Mutating a nanobody against a biotin/lipoyl-containing protein

The target is a biotin/lipoyl-containing protein from Pseudoramibacter alactolyticus. Its site spans strands and loops, where a leucine and a proline offer a nonpolar patch among lysines and acidic residues. All structures and outcomes here are computed: they describe predicted interface quality and have not been tested by experiment.

Target sequence: MRMGAFRDIPSVILQRHRRCGIAKQFGKEQSMKQINMPKYGATMEEGEVTKWLVKVGDKVEKGDPIAEIESEKLSNTLEALESGTVKELLVEEGGEAKVGDPIMILE

Starting nanobody, numbered sequentially along the chain, as is the target: DVQLQASGGGSVQAGGSLRLSCVASQNIEIFTLLGWYRQVPGSQRERVALIAQDLLVYAGSVEGRFTISRDNAKNSIYLQMNNLKPEDSAVYYCRASGPNDYWGQGTQVTVSS

Computed backbone of the complex, before any changes:
């Protein structure tokens, strides 16, 4: 008895719904706070994170030093703009980021 | 849980010196930020001197006059305060922060002209 198993099941649609569910989880993470590469000079386009002064898991208060930033003309200590717990460091030490790009996540 | 005990405050004439001490109840090497802050009644707490990892950070008003240091063997943070001015009068608080954020009870510094 050959019962045809050639019924096209729209299982691809079910997989798309699962992926859409993952995309909904990103919406929940929008409540996390971002610290972005600052602009220290009018012509600054990029900065280097030369040193992180905090670790993942650290509690920070607004105003705490969190990174050493270096650009072509300037060297500055970046301070936390908000209080929170360091969730992620998005740039490795010695790494660069464009002005405005996220470099740290706080939660 | 960590306790921080600040001491070494007192009254001194302008131009004098004081050394503040802050003793932690446990190892201070676990903290990424150690420091001293001060507060005058009715004002916001302000940063005085910090050790952030290996970086020393001073308020501009105290740079060259104050020195922050640590002694890991004694679980202690120090603030050497030289050439004191009346505007340095405040309650000084030590802080240790990392996975948790701890504050000392404060020690009063009074500088008279």
């Amino acid at each position: 008895m050959r019962m045809g198993a050639f019924r096209d099941i729209p299982s691809v649609i079910l997989q798309r719904h699962r992926r859409c569910g993952i995309a909904k989880q990103f919406g929940k993470e929008q409540s996390m706070k971002q610290i972005n590469m600052p602009k220290y000079g009018a012509t600054m386009e990029e900065g280097e994170v030369t040193k992180w002064l905090v670790k993942v898991g650290d509690k920070v208060e607004k105003g705490d030093p969190i990174a050493e930033i270096e650009s072509e003309k300037l060297s500055n200590t970046l301070e936390a703009l908000e209080s929170g717990t360091v969730k992620e460091l998005l740039v490795e030490e010695g790494g660069e980021a464009k002005v405005g790009d996220p470099i740290m996540i706080l939660e | 849980d960590v306790q921080l005990q600040a001491s070494g405050g007192g009254s001194v004439q302008a131009g004098g010196s004081l050394r503040l001490s802050c003793v932690a109840s446990q190892n201070i090497e676990i903290f990424t930020l150690l420091g001293w802050y001060r507060q005058v009644p009715g004002s916001q707490r302000e940063r005085v001197a910090l050790i952030a990892q290996d970086l020393l950070v001073y308020a501009g008003s105290v740079e060259g006059r104050f020195t922050i240091s640590r002694d890991n063997a004694k679980n202690s943070i120090y603030l050497q305060m030289n050439n004191l001015k009346p505007e340095d009068s405040a309650v000084y608080y030590c802080r240790a922060s990392g996975p948790n954020d701890y504050w000392g009870q404060g020690t009063q510094v009074t500088v008279s002209s």

1. What does S97N do in the binder's CDR3? Predicted affinity falls sharply. S97 hydrogen-bonds to the backbone of target K59, whereas the variant has no reliable placement on the target. The longer asparagine may not fit so near that backbone.

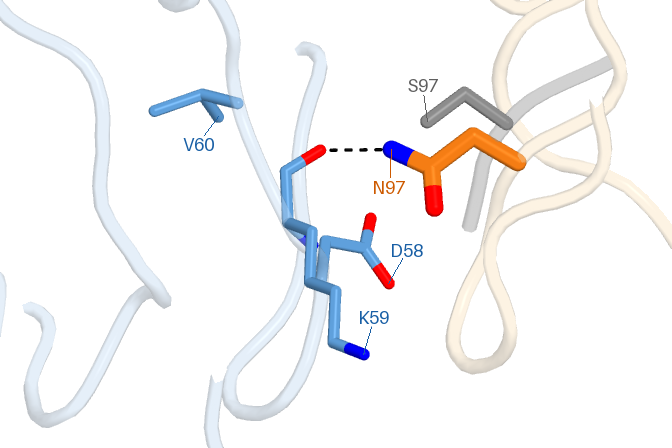
S97N near target D58, K59 and V60, with the old side chain gray, the new one orange and target residues blue. Dashes in these pictures mark polar contacts in a single prediction; only those that persist from model to model count as bonds in the text.

2. How does R95Y, also in CDR3, fare? It is strongly disfavored by the calculation. Binder R95 rests against target E61 and forms a salt bridge with D64. With tyrosine, no dependable complex emerges, plausibly because a neutral ring cannot balance these acids.

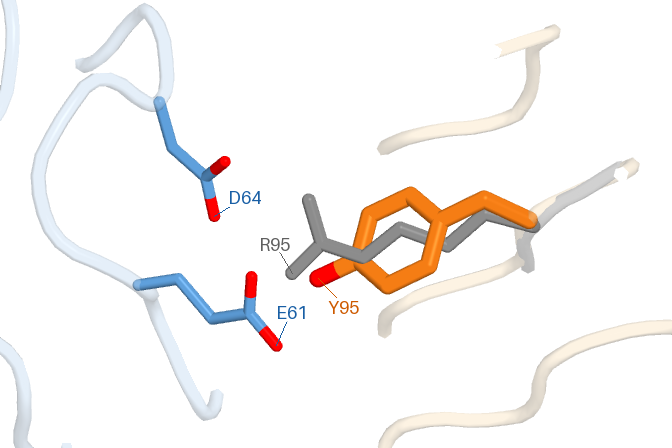
R95Y overlaid on the earlier design's pose, with target E61 and D64.

3. What follows from A52L in CDR2? The variant is a much poorer predicted binder. Binder A52 nestles against target L53 and P65, and leucine leaves the binding orientation uncertain. There may be room for little more than a methyl group.

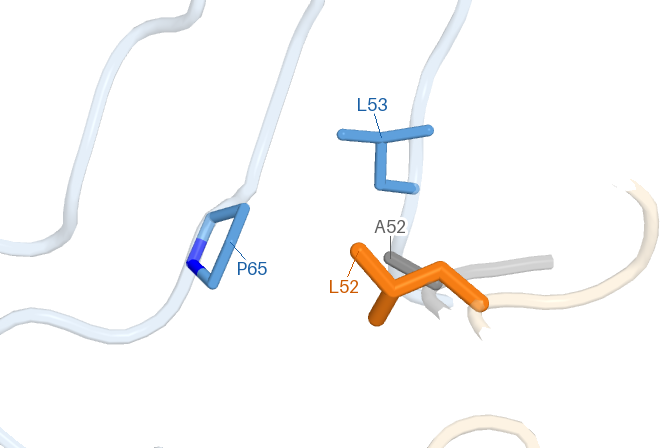
A52L beside target L53 and P65.

4. Does T32L in CDR1 help? It is predicted to be very harmful. Binder T32 touches target K55 and hydrogen-bonds to D58. Leucine is larger and lacks the hydroxyl, which may be why the variant cannot be placed with confidence.

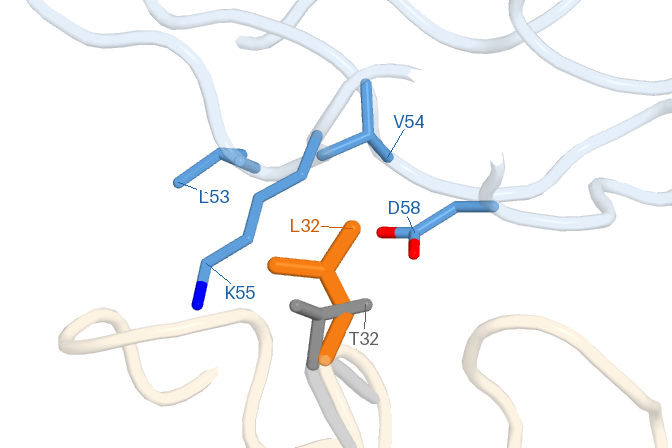
T32L overlaid on the earlier design's pose, with target L53, V54, K55 and D58.

5. What about A52I in CDR2? Predicted affinity is far lower. Isoleucine keeps alanine's contacts with target L53 and P65, while binder Q53 gains a hydrogen bond to the target W52 backbone and binder D54 a salt bridge with target K51. However, binder T32, L33 and Q53 lose their packing against target K55, D64 and L53, respectively. Bulk at this position seems to unseat its neighbors.

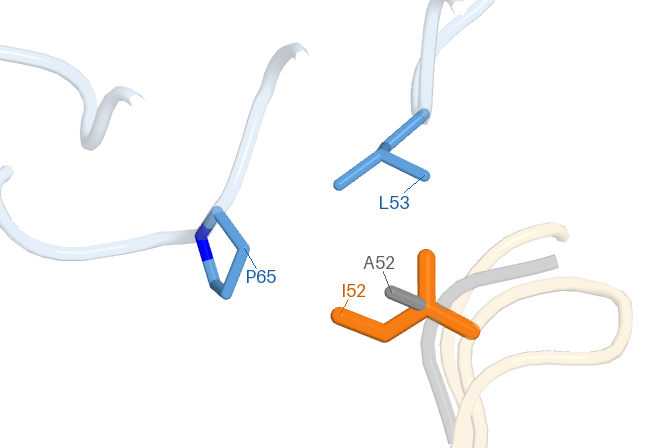
A52I beside target L53 and P65.

6. How does the design respond to G98S in CDR3? Predicted affinity falls steeply. Binder G98 and target K59 share a hydrogen bond between their backbones, and the variant finds no convincing pose. A side chain may crowd this close approach or alter the loop's shape.

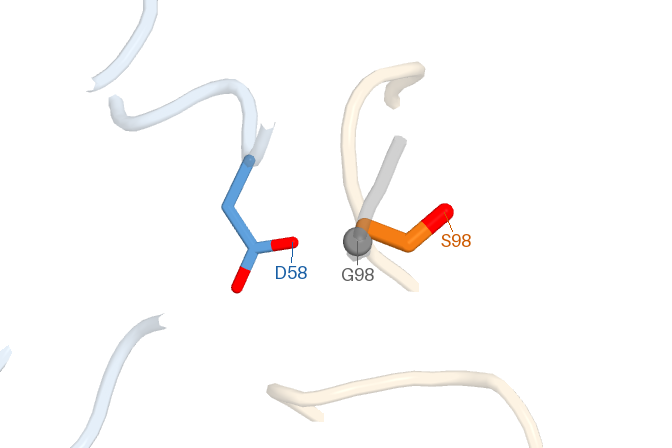
G98S overlaid on the earlier design's pose, with target D58.

7. What comes of Q53G+S97A, in CDR2 and CDR3? The pair is heavily disfavored by the calculation. It removes the binder glutamine lying against target L53 and the hydroxyl bonded to the target K59 backbone. No trustworthy pose remains, and this variant alone cannot apportion the blame.

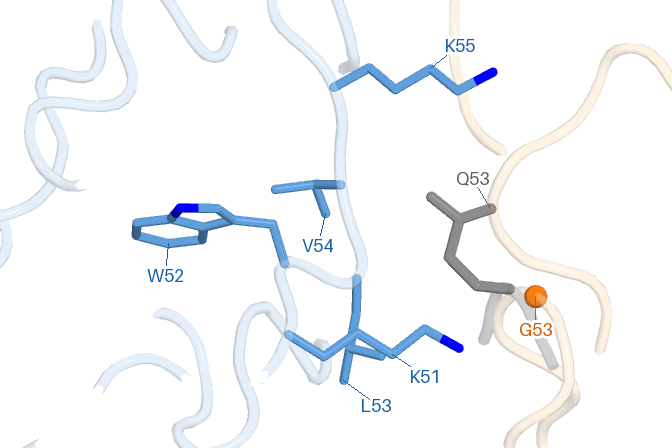
Q53G overlaid on the earlier design's pose, with target K51 through K55.

8. Is T32N+R95E, in CDR1 and CDR3, an improvement? It gives a far poorer predicted binder, so the starting nanobody remains the best design so far. The mutations replace the partners of target D58 and D64, and the complex becomes uncertain. Glutamate could be repelled by target E61 and D64, though its effect is not isolated.

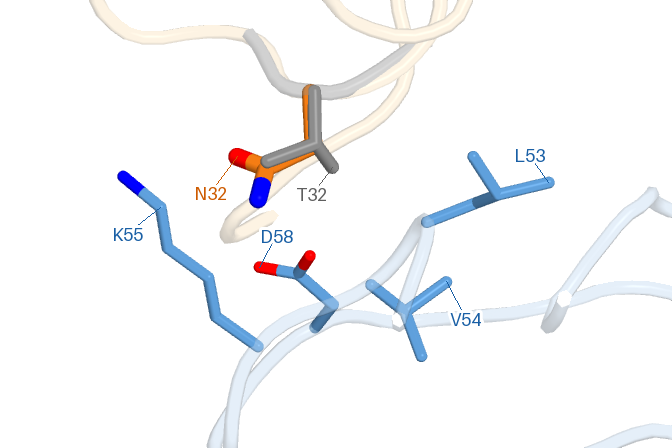
T32N overlaid on the earlier design's pose, with target L53, V54, K55 and D58.

9. What does T32S do in CDR1? Predicted affinity rises, and this becomes the best design so far. Serine keeps the hydrogen bond to target D58 but gives up packing against K55, while binder Q53 gains a hydrogen bond to the target L53 backbone. Shedding a methyl group while retaining the hydroxyl may let the loops settle better.

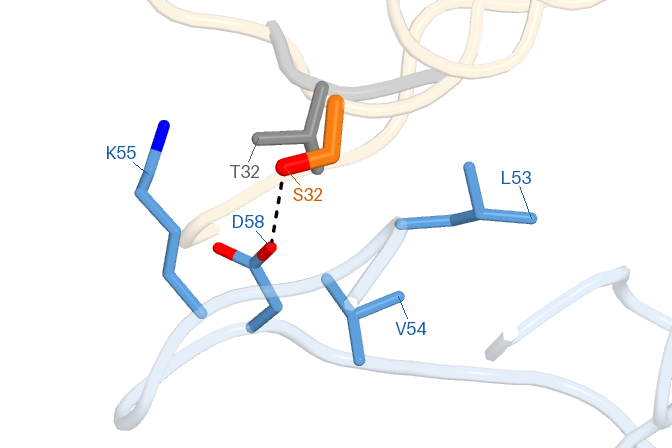
T32S beside target L53, V54, K55 and D58.

10. With T32S in place, how does Q53G in CDR2 fare? Predicted affinity is lower. Glutamine lies against target L53 and bonds to its backbone, whereas glycine makes no lasting contact. Binder A52 also loses target P65, and binder L55 loses target L53, suggesting that glutamine steadies the loop.

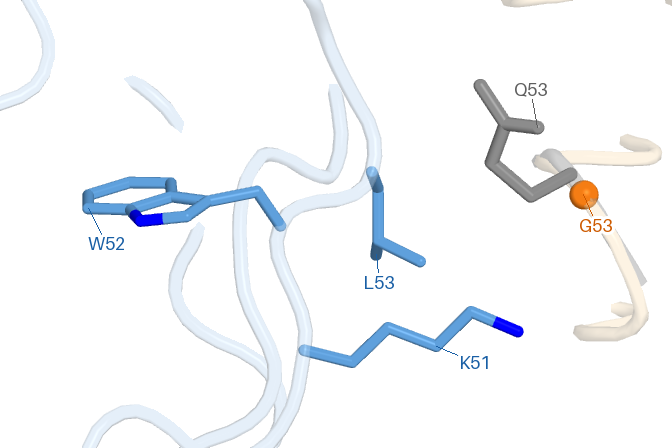
Q53G beside target K51, W52 and L53.

11. And Q53D at the same position? It is predicted to be very harmful. Glutamine's contacts with target L53 give way to an ill-defined complex. Aspartate is shorter, charged and unable to donate a side-chain hydrogen bond, so it probably substitutes poorly.

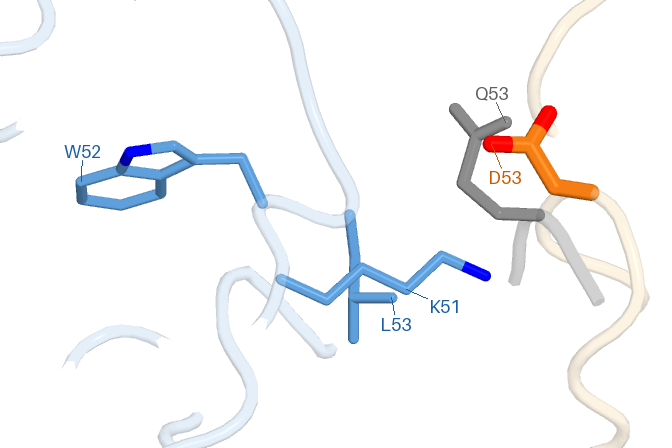
Q53D beside target K51, W52 and L53.

12. What is the effect of P99D in CDR3? Predicted affinity is much lower. Binder P99 only grazes target G57, D58 and K59, but aspartate brings a negative charge close to D58. Repulsion is a likely cost, and losing proline's rigidity may be another.

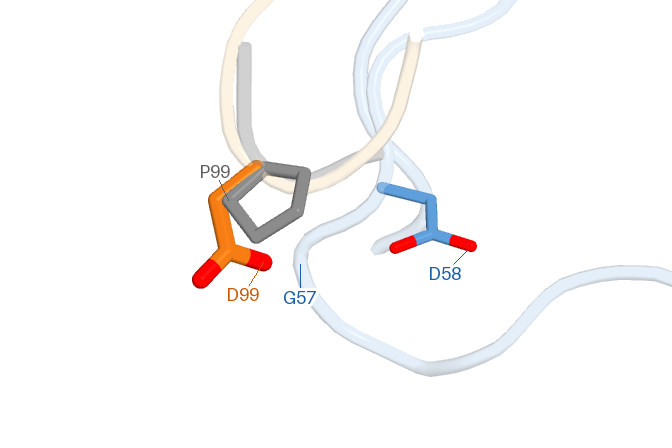
P99D beside target G57 and D58.

13. Does L55W suit CDR2? It is strongly disfavored by the calculation. Tryptophan retains leucine's contact with target L53 and adds packing and a hydrogen bond with E68. Binder Q53 loses its bond to the target L53 backbone, but the contacts do not fully explain so large a drop.

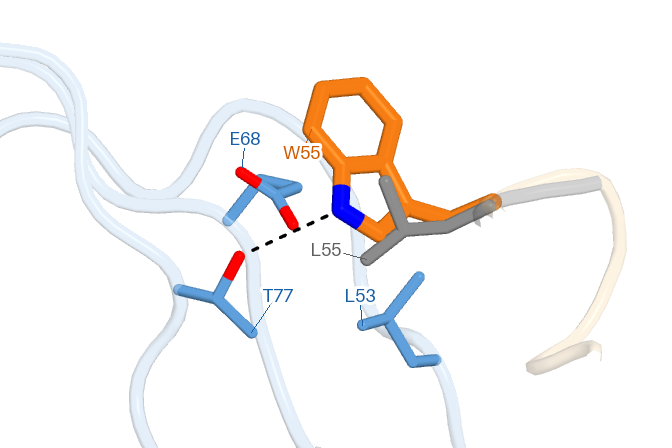
L55W beside target L53, E68 and T77.

14. What happens with G98A+P99T in CDR3? The variant is a much poorer predicted binder. The backbone bond to target K59 survives, and threonine skims the target as proline does. Yet the binder shifts, and target L53 loses both its hydrogen bond with binder Q53 and its packing with binder L55. Either mutation could be reshaping the loop.

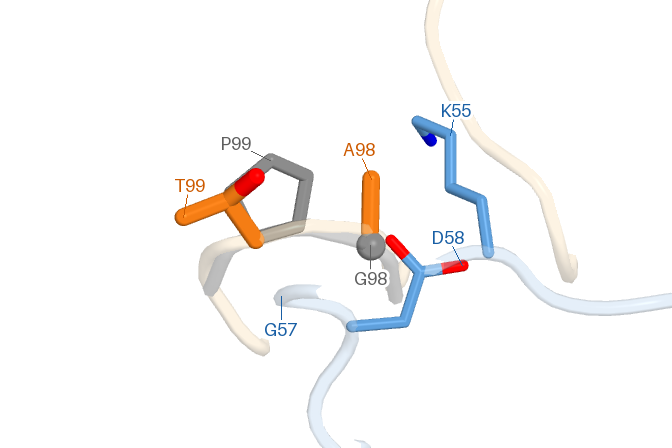
G98A+P99T near target K55, G57 and D58.

15. How does S97A+N100G in CDR3 turn out? It is favored by the calculation, and both mutations join T32S in the best design so far. Alanine gives up serine's hydrogen bond to the target K59 backbone, and binder position 100 only brushes K59 before and after. The contacts do not explain the gain, and neither mutation can be credited alone.

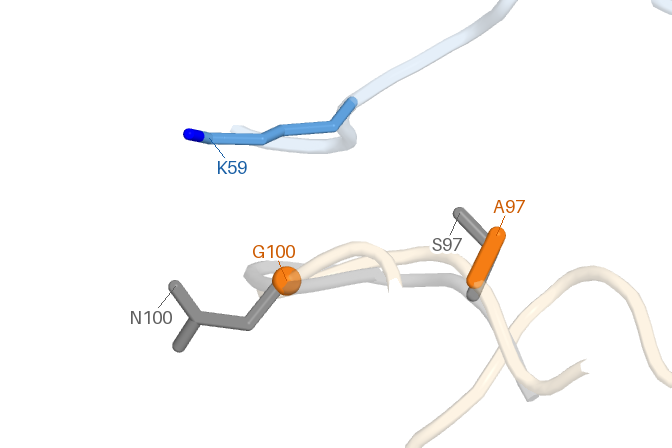
S97A+N100G beside target K59.

16. What does R95I+G98L do in CDR3? Predicted affinity falls a long way. In the best design so far, R95 forms salt bridges with both target E61 and D64, and G98 bonds to the target K59 backbone. The variant has no credible pose, which could reflect lost charge, added bulk or both.

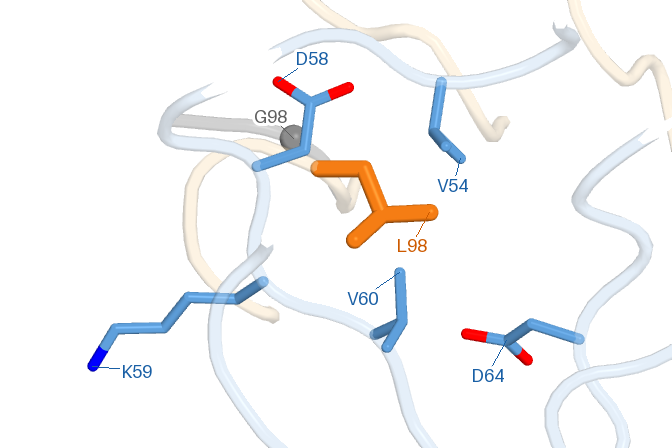
G98L overlaid on the earlier design's pose, with target V54, D58, K59, V60 and D64.

17. Does D101L in CDR3 help? It is predicted to be helpful and is kept. Binder D101 sits near the similarly charged target E61, whereas leucine packs against that residue, presumably relieving repulsion. Binder S32 and L33 gain contact with target V54, although binder A52 and R95 lose their packing against target P65 and E61, respectively.

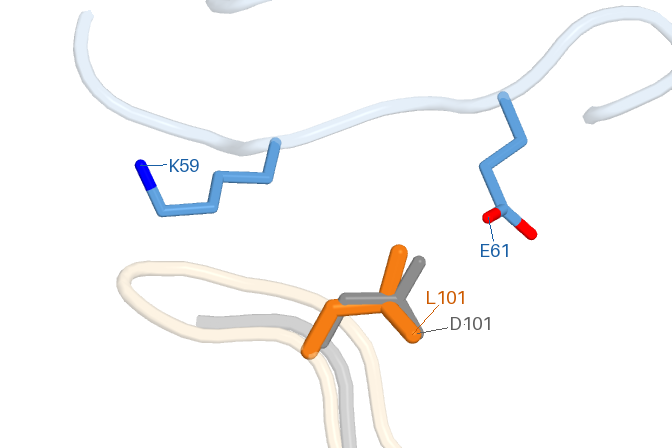
D101L beside target K59 and E61.

The best design overall carries T32S+S97A+N100G+D101L. It is a far better predicted binder than the starting nanobody, and its interface is modelled with confidence.

Final sequence: DVQLQASGGGSVQAGGSLRLSCVASQNIEIFSLLGWYRQVPGSQRERVALIAQDLLVYAGSVEGRFTISRDNAKNSIYLQMNNLKPEDSAVYYCRAAGPGLYWGQGTQVTVSS

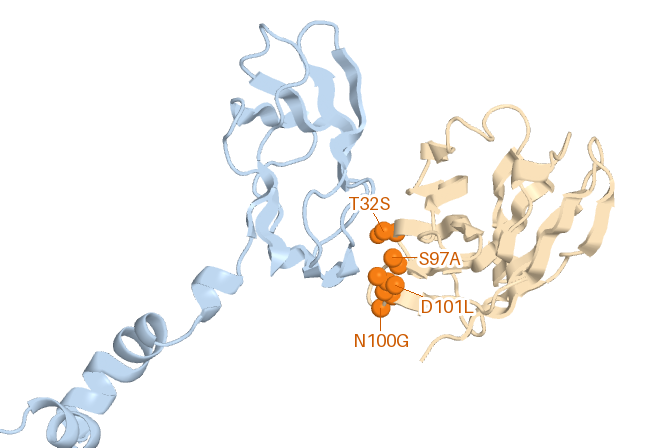
The whole final complex, with the target pale blue, the binder pale orange and side chains that differ from the start as orange spheres.

Facing target E61 and D64, the predictions favor a positive charge at binder position 95, where arginine pairs with both, and a nonpolar leucine over an acid at 101. Along the target stretch from V54 to K59, they favor a small hydroxyl at binder 32, where serine bonds to target K55 and D58, and glycine at binder 98 for the backbone bond to K59, followed by proline. Binder A97 and G100 are favored as a pair.

Around target L53, the predictions favor a small alanine at binder 52, glutamine at 53 to reach the backbones of target W52 and L53, and leucine at 55. Binder L33 and L50 add packing, the I30 backbone bonds to target K55, and framework R47 pairs with target E79, though none of these four is varied.

The predictions argue against removing the charge at binder 95, placing acids near target D58 or E61, and enlarging binder positions 32, 52, 55, 97 or 98, even when the larger side chain brings new contacts.